Side-chain replacements in a nanobody against an ABC system middle component

The starting design was a 122-residue nanobody, modelled with all three CDR loops against the middle component of a three-component ABC system from the Rhizobium/Agrobacterium group. Structures and outcomes were all computed, with each effect derived by comparing predicted interfaces, and nothing was measured.

Target sequence: MRANHEELILRNPVLGACLFWQFARTFAESRDDDYPTLPLFFIVAAMLFHKPTVEKAYRMNFESGILKAISDRPDIIAGLQSRMEDYSKSTLLTLQVAASAKLLSRVASDGMPSFRAIGNELPRELRRPESPVTEMLAASKRLGAWFASESSLAVQRHLRVEF

Starting nanobody: QVQLVESGGGSVQAGGSLRLSCAASGSGFVILRMGWYRQAPGKQRELVAAIFMGISTKYADFVKGRFTISRDNAKNTVYLQMNSLKPEDTAVYYCKAIGVSTENLLDESEYWGQGTQVTVSS

This is the structural model for those sequences.
């Protein structure tokens, strides 16, 4: 019996760290060296740890955006605020693992931290992923592009979350 | 280190309103949760309201509907709008914050303000 989607990620913080690497990498590529801030990672975790969101996002066009994803699958935003809080400790652990594993580096020290993806490749073990990891990485890529195409305020409004 | 500065307390007649403010200052921390607790004479300190990163709010049952917590993330400031005040709301109100170090996200710390007196007369 397969572990459920949430359990797979929570039991494997290195997998979560690679998903965060992919998000941050794609975000920075789309935004010309503007790195995602800490609040975005709480949103990203709540979305990637949610199987219906991954199932919708992983094959969408990079240009589609958050609004089309929500229009097609409204349960993406149902309970999103609660999941952000419920996963908050896991999100922080995942970021710390990503930093310790040299997948992400912290950019700002005095304000809200941002995270820059280190290197051009995932670890060898994840360069040829199989399902469901393939879909998770593809969804993370889309979130990176979509979040980068909009201001943080616009993302918050589309997802009906507040910081 | 984070410092919390409260303001907005004072005396008001029953039925009146007050707005408490608590500004967090300091560097090297991200404030995840801010909230208000109160302590009346001879009573234990009790939760009034809390807010997680501006998105998830929690209210004690006794103040639900009368008080509203909000947060201005740009100013790192939390507010408690208190309406329809009753004499039993008389207490010292304390601001609490929970933050994590930007250098070590597993390093969580709890911070308290000095308290601000709210007095509601009949």
């Amino acid at each position: 019996m397969r572990a459920n989607h949430e359990e797979l990620i929570l039991r494997n913080p290195v997998l979560g760290a690679c998903l965060f690497w992919q998000f941050a990498r794609t975000f920075a590529e789309s935004r010309d060296d503007d790195y995602p801030t800490l609040p975005l990672f709480f949103i990203v975790a709540a979305m990637l740890f949610h199987k219906p969101t991954v199932e919708k996002a992983y094959r969408m066009n990079f240009e589609s955006g958050i609004l089309k994803a929500i229009s097609d699958r409204p349960d993406i935003i149902a309970g999103l605020q609660s999941r952000m809080e419920d996963y908050s400790k896991s999100t922080l652990l995942t970021l710390q693992v990503a930093a310790s594993a040299k997948l992400l580096s912290r950019v700002a020290s005095d304000g809200m931290p941002s995270f820059r993806a280190i290197g051009n490749e995932l670890p060898r073990e994840l360069r040829r992923p199989e399902s469901p990891v393939t879909e998770m990485l593809a969804a993370s890529k889309r979130l990176g592009a979509w979040f980068a195409s909009e201001s943080s305020l616009a993302v918050q409004r589309h997802l009906r979350v507040e910081f | 280190q984070v410092q919390l500065v409260e303001s907005g307390g004072g005396s008001v007649q029953a039925g009146g309103s007050l707005r408490l403010s608590c500004a967090a200052s300091g560097s090297g921390f991200v404030i995840l949760r801010m909230g208000w607790y109160r302590q009346a004479p001879g009573k234990q300190r009790e939760l009034v309201a809390a807010i997680f990163m501006g998105i998830s709010t929690k209210y004690a049952d006794f103040v639900k509907g009368r008080f509203t917590i909000s947060r201005d993330n740009a100013k790192n400031t939390v507010y408690l709008q208190m309406n329809s005040l009753k004499p039993e709301d008389t207490a010292v109100y304390y601001c609490k914050a929970i933050g994590v170090s930007t250098e070590n996200l597993l390093d969580e710390s709890e911070y308290w303000g000095q308290g601000t007196q709210v007095t509601v007369s009949s």

Numbering is sequential along each chain, not by an antibody scheme. In CDR1, Val30 met target Leu38, Met112 and Pro113, and Arg33 formed a salt bridge with target Glu85. In CDR2, Phe52 and Met53 covered target Phe42. CDR3 laid Leu105 and Leu106 against the target helix spanning Leu92 to Gln96, flanked by salt bridges to target Arg106 and Lys89. Each design was compared with the baseline, the best design up to that point.

The first design changed isoleucine 55 to leucine and threonine 102 to isoleucine. Ile55 had contacted target Gln81, Met84 and Glu162, and the Thr102 backbone had hydrogen-bonded to target Arg106. The design scored above the start and became the baseline. Ile102 kept that bond and added contact with target Gly111, which may have helped. Leu55 only grazed target Arg160, so its contacts did not explain the gain.

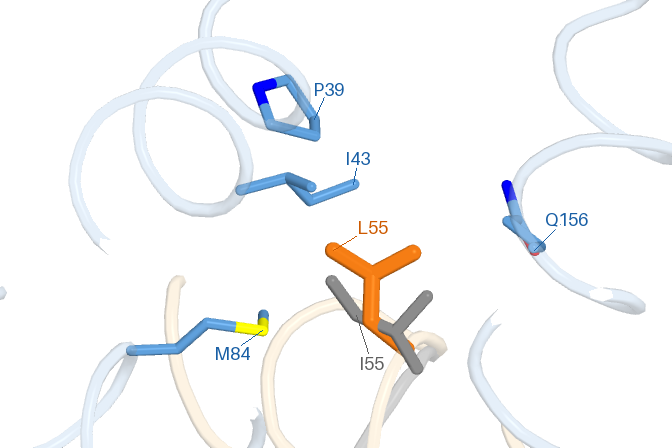
Isoleucine 55 to leucine near target Pro39, Ile43, Met84 and Gln156, with the old binder overlaid on the new pose (old side chain gray, new orange, target blue). In every panel, a dashed line is a polar contact in that particular model; the description keeps to bonds found in a majority of the models.

Next came phenylalanine 52 to valine and leucine 105 to serine. Phe52 had rested against target Met84, while Leu105 had contacted target Leu92 and Leu95, its backbone bonded to Gln96. The pair was predicted to weaken binding greatly. No reliable placement emerged, plausibly because both replacements removed nonpolar surface.

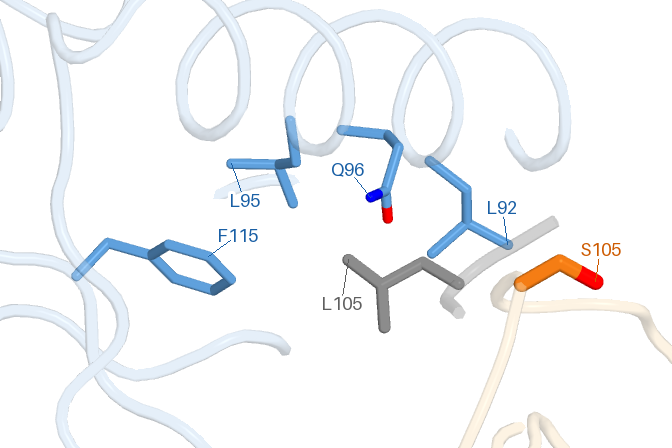
Leucine 105 to serine, overlaid on the earlier pose, with target Leu92, Leu95, Gln96 and Phe115.

In CDR3, asparagine 104 to alanine was combined with glutamate 108 to isoleucine. The old residues had brushed target Gln96 and Lys89, respectively. This design scored far below the baseline and could not be positioned with confidence. Losing the negative charge near the lysine may have mattered, though such light contacts hardly explained the drop.

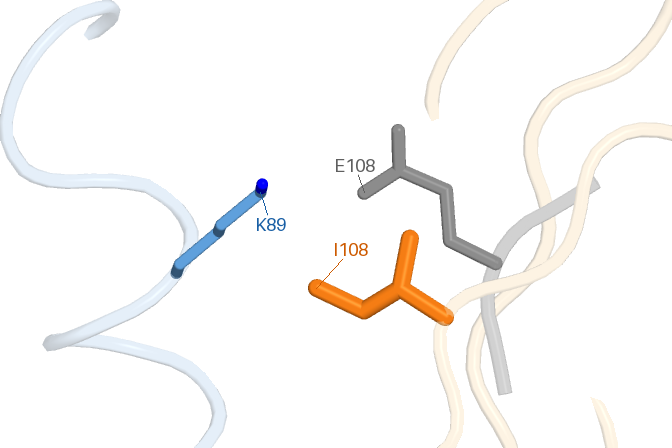
Glutamate 108 to isoleucine beside target Lys89.

Another design carried leucine 55 to tyrosine, isoleucine 102 to threonine and leucine 105 to valine. These residues had lain by target Arg160, Gly111 and the Leu92/Leu95 patch, respectively. The combination was predicted to be severely damaging, and its placement was uncertain. Threonine had been compatible with the starting complex, so suspicion fell more on the bulky tyrosine or the short valine.

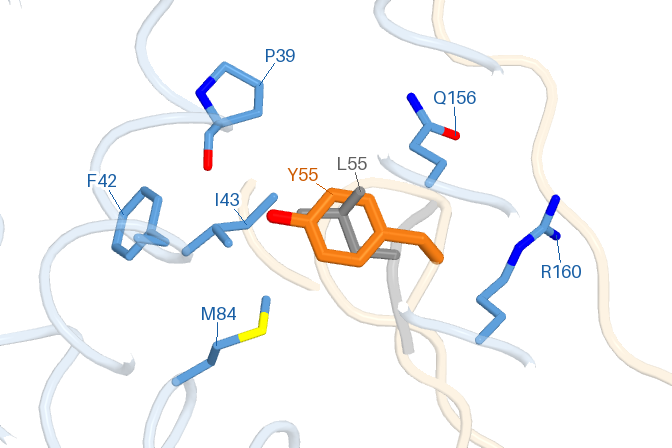
Leucine 55 to tyrosine, overlaid on the earlier pose, with target Pro39, Phe42, Ile43, Met84, Gln156 and Arg160.

Leucine 55 to glycine, at the site near target Arg160, was paired with isoleucine 102 to arginine, at the backbone bond to target Arg106. Predicted binding weakened sharply, with no dependable complex. Glycine may have loosened CDR2, or the new arginine may have been repelled by the target's own.

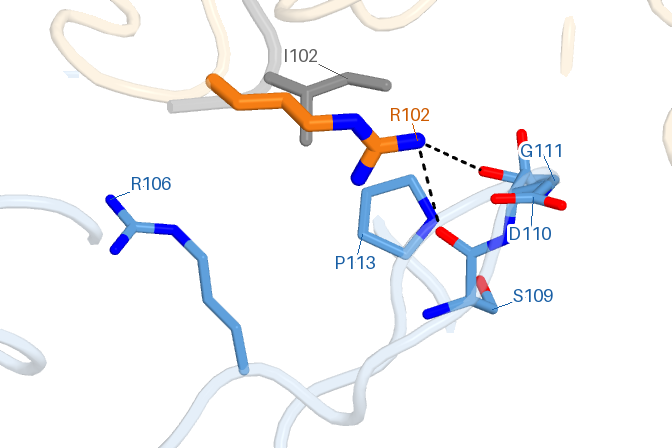
Isoleucine 102 to arginine near target Arg106, Ser109, Asp110, Gly111 and Pro113.

Phenylalanine 29 to tryptophan, phenylalanine 52 to tyrosine and leucine 105 to arginine were made together. Phe29 had grazed target Gly111, Phe52 had met target Met84, and Leu105 had covered the target's leucine patch. The result scored far below the baseline and lacked a trustworthy orientation. A charge against nonpolar side chains was one likely cost.

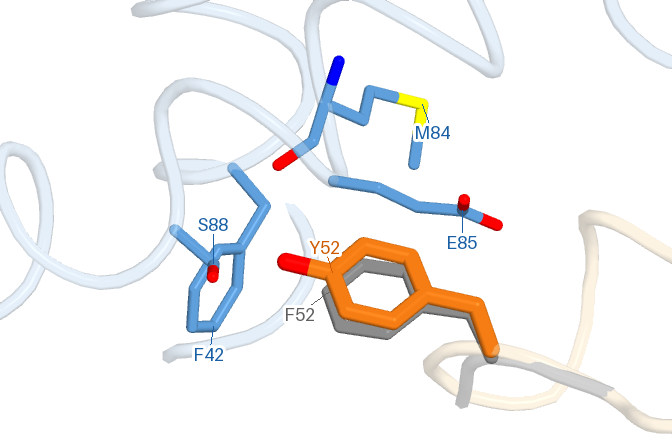
Phenylalanine 52 to tyrosine, overlaid on the earlier pose, with target Phe42, Met84, Glu85 and Ser88.

The next design introduced leucine 32 to tryptophan, phenylalanine 52 to alanine and glutamate 103 to tryptophan. The old residues had contacted target Phe42, Met84 and, faintly, Arg106, in that order. The set was predicted to be highly damaging, and the docking was unreliable. The tryptophans may have crowded the interface while alanine left a gap.

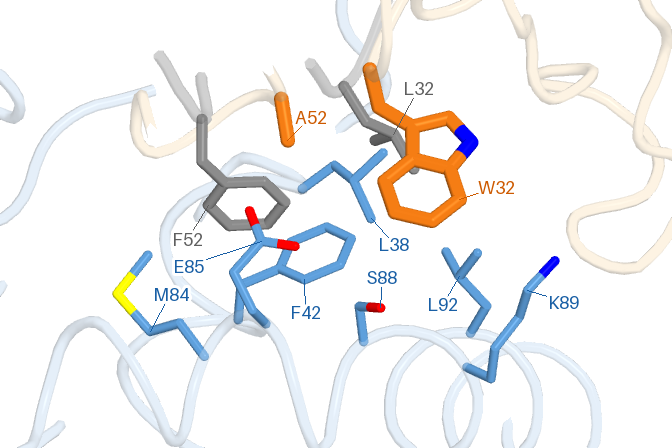
Leucine 32 to tryptophan and phenylalanine 52 to alanine, with target Leu38, Phe42, Met84, Glu85, Ser88, Lys89 and Leu92.

Isoleucine 31 to valine and glycine 99 to threonine were combined with glutamate 103 to aspartate. Only Glu103 had touched the target consistently, and then lightly, at Arg106. The design was predicted to strengthen binding greatly and became the baseline. Asp103 formed a backbone hydrogen bond to target Arg106, while Val31 and Thr99 made no lasting contact. Elsewhere, Leu32 reached target Leu92, and Leu55 met target Phe42 and bonded through its backbone to Gln81. This suggested that the loops had settled differently, though no single replacement could be credited.

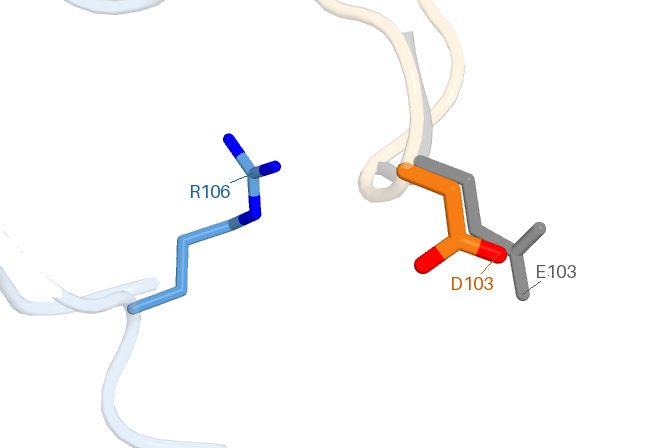
Glutamate 103 to aspartate beside target Arg106.

Valine 30 to isoleucine, methionine 53 to leucine and leucine 55 to isoleucine followed. Val30 had contacted target Leu38, Met112 and Pro113, and Met53 target Pro39, Phe42 and Met112. Leu55 had occupied a pocket of target Phe42, Ile43, Met84, Val161 and Phe163. The design scored far below the baseline. Leu53 kept its partners, but Ile30 retained only Pro113, Ile55 met just Met84 and Gln156, and Leu32 lost its contacts. New hydrogen bonds to target Gln81 apparently did not offset the poorer nonpolar fit.

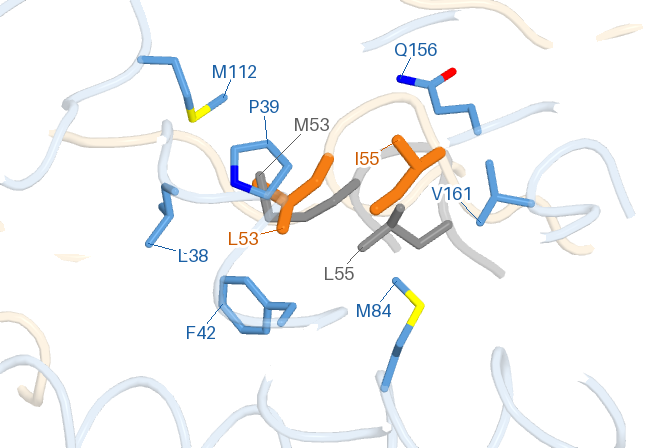
Leucine 55 to isoleucine and methionine 53 to leucine, with target Leu38, Pro39, Phe42, Met84, Met112, Gln156 and Val161.

Arginine 33 to threonine was paired with lysine 58 to arginine. Arg33 had formed a salt bridge with target Glu85 and a hydrogen bond to Ser88, whereas Lys58 had no regular partner. The pair was predicted to be advantageous and became the baseline. Thr33 made no persistent contact, Arg58 brushed target Glu85, and Glu108 gained a salt bridge with target Lys89. Leu32 and framework Asn73 lost touch with target Leu92 and Phe163, respectively. The new bridge may have compensated, but the contacts did not clearly explain a net gain.

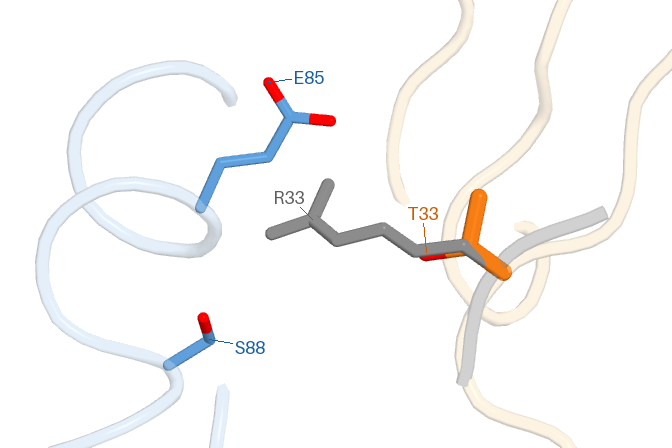
Arginine 33 to threonine near target Glu85 and Ser88.

Leucine 105 to alanine and leucine 106 to tyrosine altered adjacent CDR3 residues, which together had covered target Leu92, Leu93, Leu95 and Gln96. The design was predicted to weaken binding severely, and no credible arrangement was found. Alanine was probably too small for the helix surface, and tyrosine may have fitted it poorly.

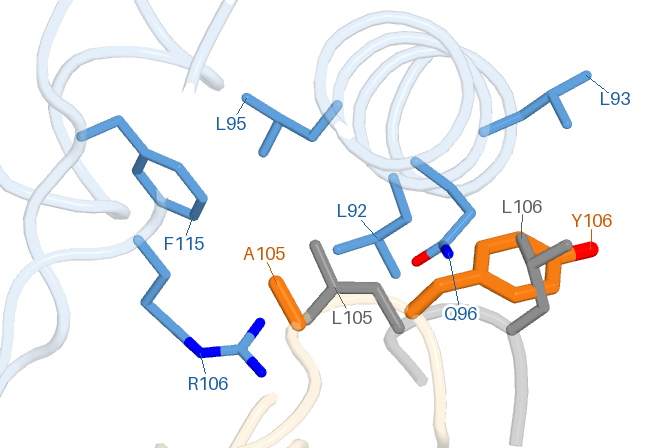
Leucine 105 to alanine and leucine 106 to tyrosine, with target Leu92, Leu93, Leu95, Gln96, Arg106 and Phe115.

Valine 30 to alanine accompanied leucine 55 to valine. Val30 had rested on target Pro113, and Leu55 had filled its pocket, now including target Pro39. This design scored far below the baseline. Ala30 only skimmed the target. Val55 met target Met84 and Gln156 and made a backbone bond to Glu162, but seemed too short to reach the rest of the pocket.

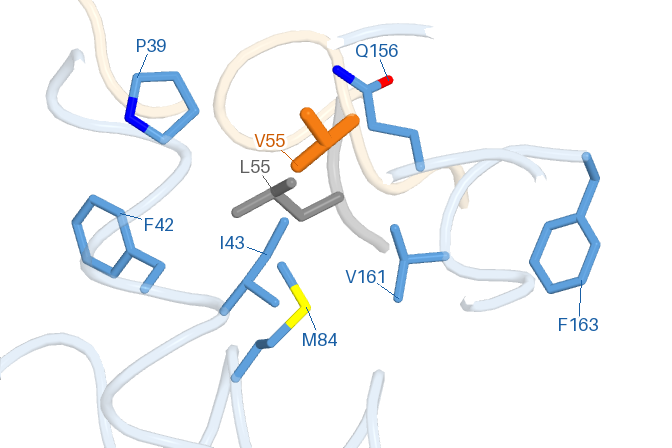
Leucine 55 to valine, with target Pro39, Phe42, Ile43, Met84, Gln156, Val161 and Phe163.

Glycine 54 to histidine, asparagine 104 to threonine and leucine 105 to tryptophan came next. Gly54 had bonded backbone to backbone with target Glu162, Asn104 had grazed target Gln96, and Leu105 had covered the leucine patch. The replacements were predicted to be very damaging, leaving the orientation unresolved. Added bulk at 54 or 105 may have prevented a close approach.

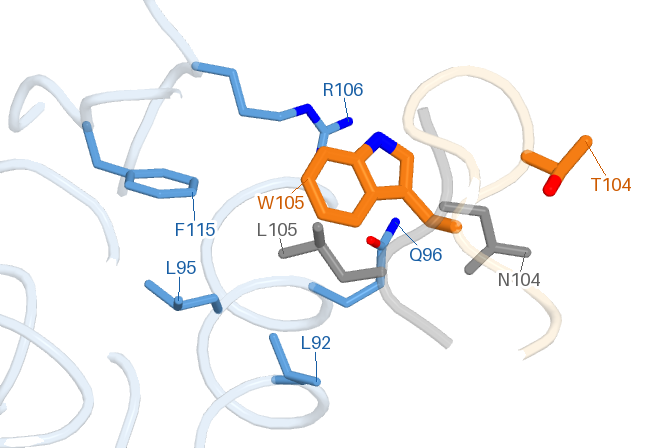
Leucine 105 to tryptophan and asparagine 104 to threonine, overlaid on the earlier pose, with target Leu92, Leu95, Gln96, Arg106 and Phe115.

Leucine 55 to isoleucine and aspartate 103 to glutamate restored two starting residues. Leu55 had filled the pocket, and Asp103 had lightly touched target Gln96 and Arg106. The design scored far below the baseline. Glu103 still grazed Arg106, and Ile55 kept Met84 and Val161 and gained a backbone bond to Glu162, but lost target Pro39, Phe42, Ile43 and Phe163. Branching next to the backbone, as in valine, probably suited this pocket less well.

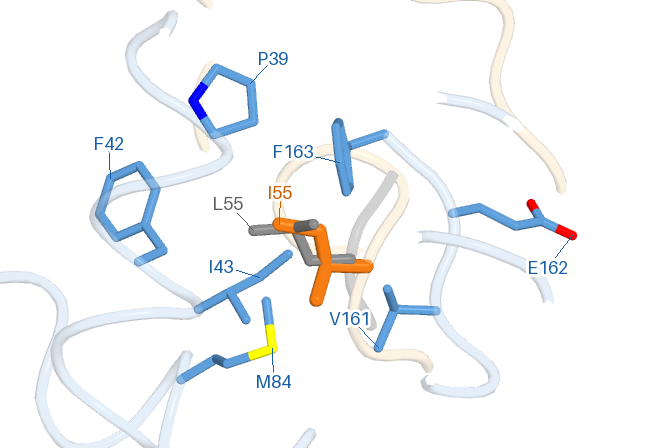
Leucine 55 to isoleucine, with target Pro39, Phe42, Ile43, Met84, Val161, Glu162 and Phe163.

Serine 56 to leucine was combined with aspartate 103 to tryptophan. Ser56 had contacted target Gln81 and hydrogen-bonded to Glu85, while Asp103 had brushed target Gln96 and Arg106. Predicted binding weakened markedly. Trp103 made the same faint contacts, and Leu56 added target Met84 but lost the hydrogen bond. Gly54 also lost its bond to target Glu162, and Leu55 left target Phe42, suggesting that CDR2 had been displaced.

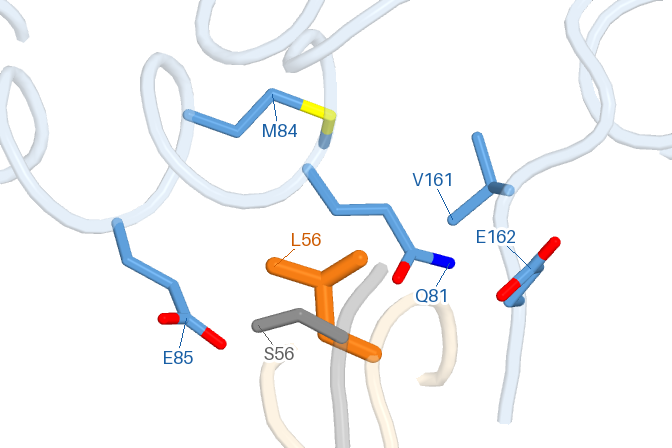
Serine 56 to leucine, with target Gln81, Met84, Glu85, Val161 and Glu162.

The best design overall was the baseline established by arginine 33 to threonine and lysine 58 to arginine. It also carried Val31, Leu55, Thr99, Ile102 and Asp103, scored far above the start, and had a confidently predicted interface.

Final nanobody: QVQLVESGGGSVQAGGSLRLSCAASGSGFVVLTMGWYRQAPGKQRELVAAIFMGLSTRYADFVKGRFTISRDNAKNTVYLQMNSLKPEDTAVYYCKAITVSIDNLLDESEYWGQGTQVTVSS

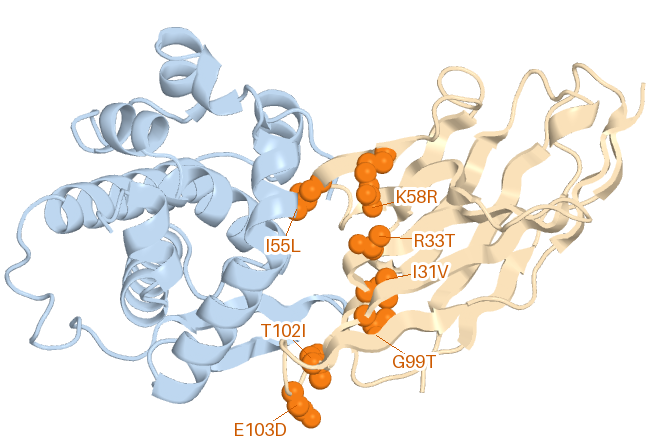
The final complex, with the target pale blue, the binder pale orange and side chains that differ from the start as orange spheres.

No replacement was tested alone, so these preferences remained inferences. The predictions favored nonpolar side chains of matched shape: leucine at 55 in the pocket lined by target Phe42, Ile43 and Met84, Leu32, Phe52 and Met53 around target Phe42, Val30 at target Pro113, and Leu105 and Leu106 along the target's leucine-rich helix. Around these, they favored Gly54 against the target Glu162 backbone, a small hydrogen-bond donor at 56 for target Glu85, Ile102 and Asp103 near target Arg106, and an acid at 108 for target Lys89. The salt bridge from position 33 appeared dispensable. They disfavored designs that replaced Phe52 or Leu105, put anything tried other than leucine at 55, or added bulk at 54, 56 or 103.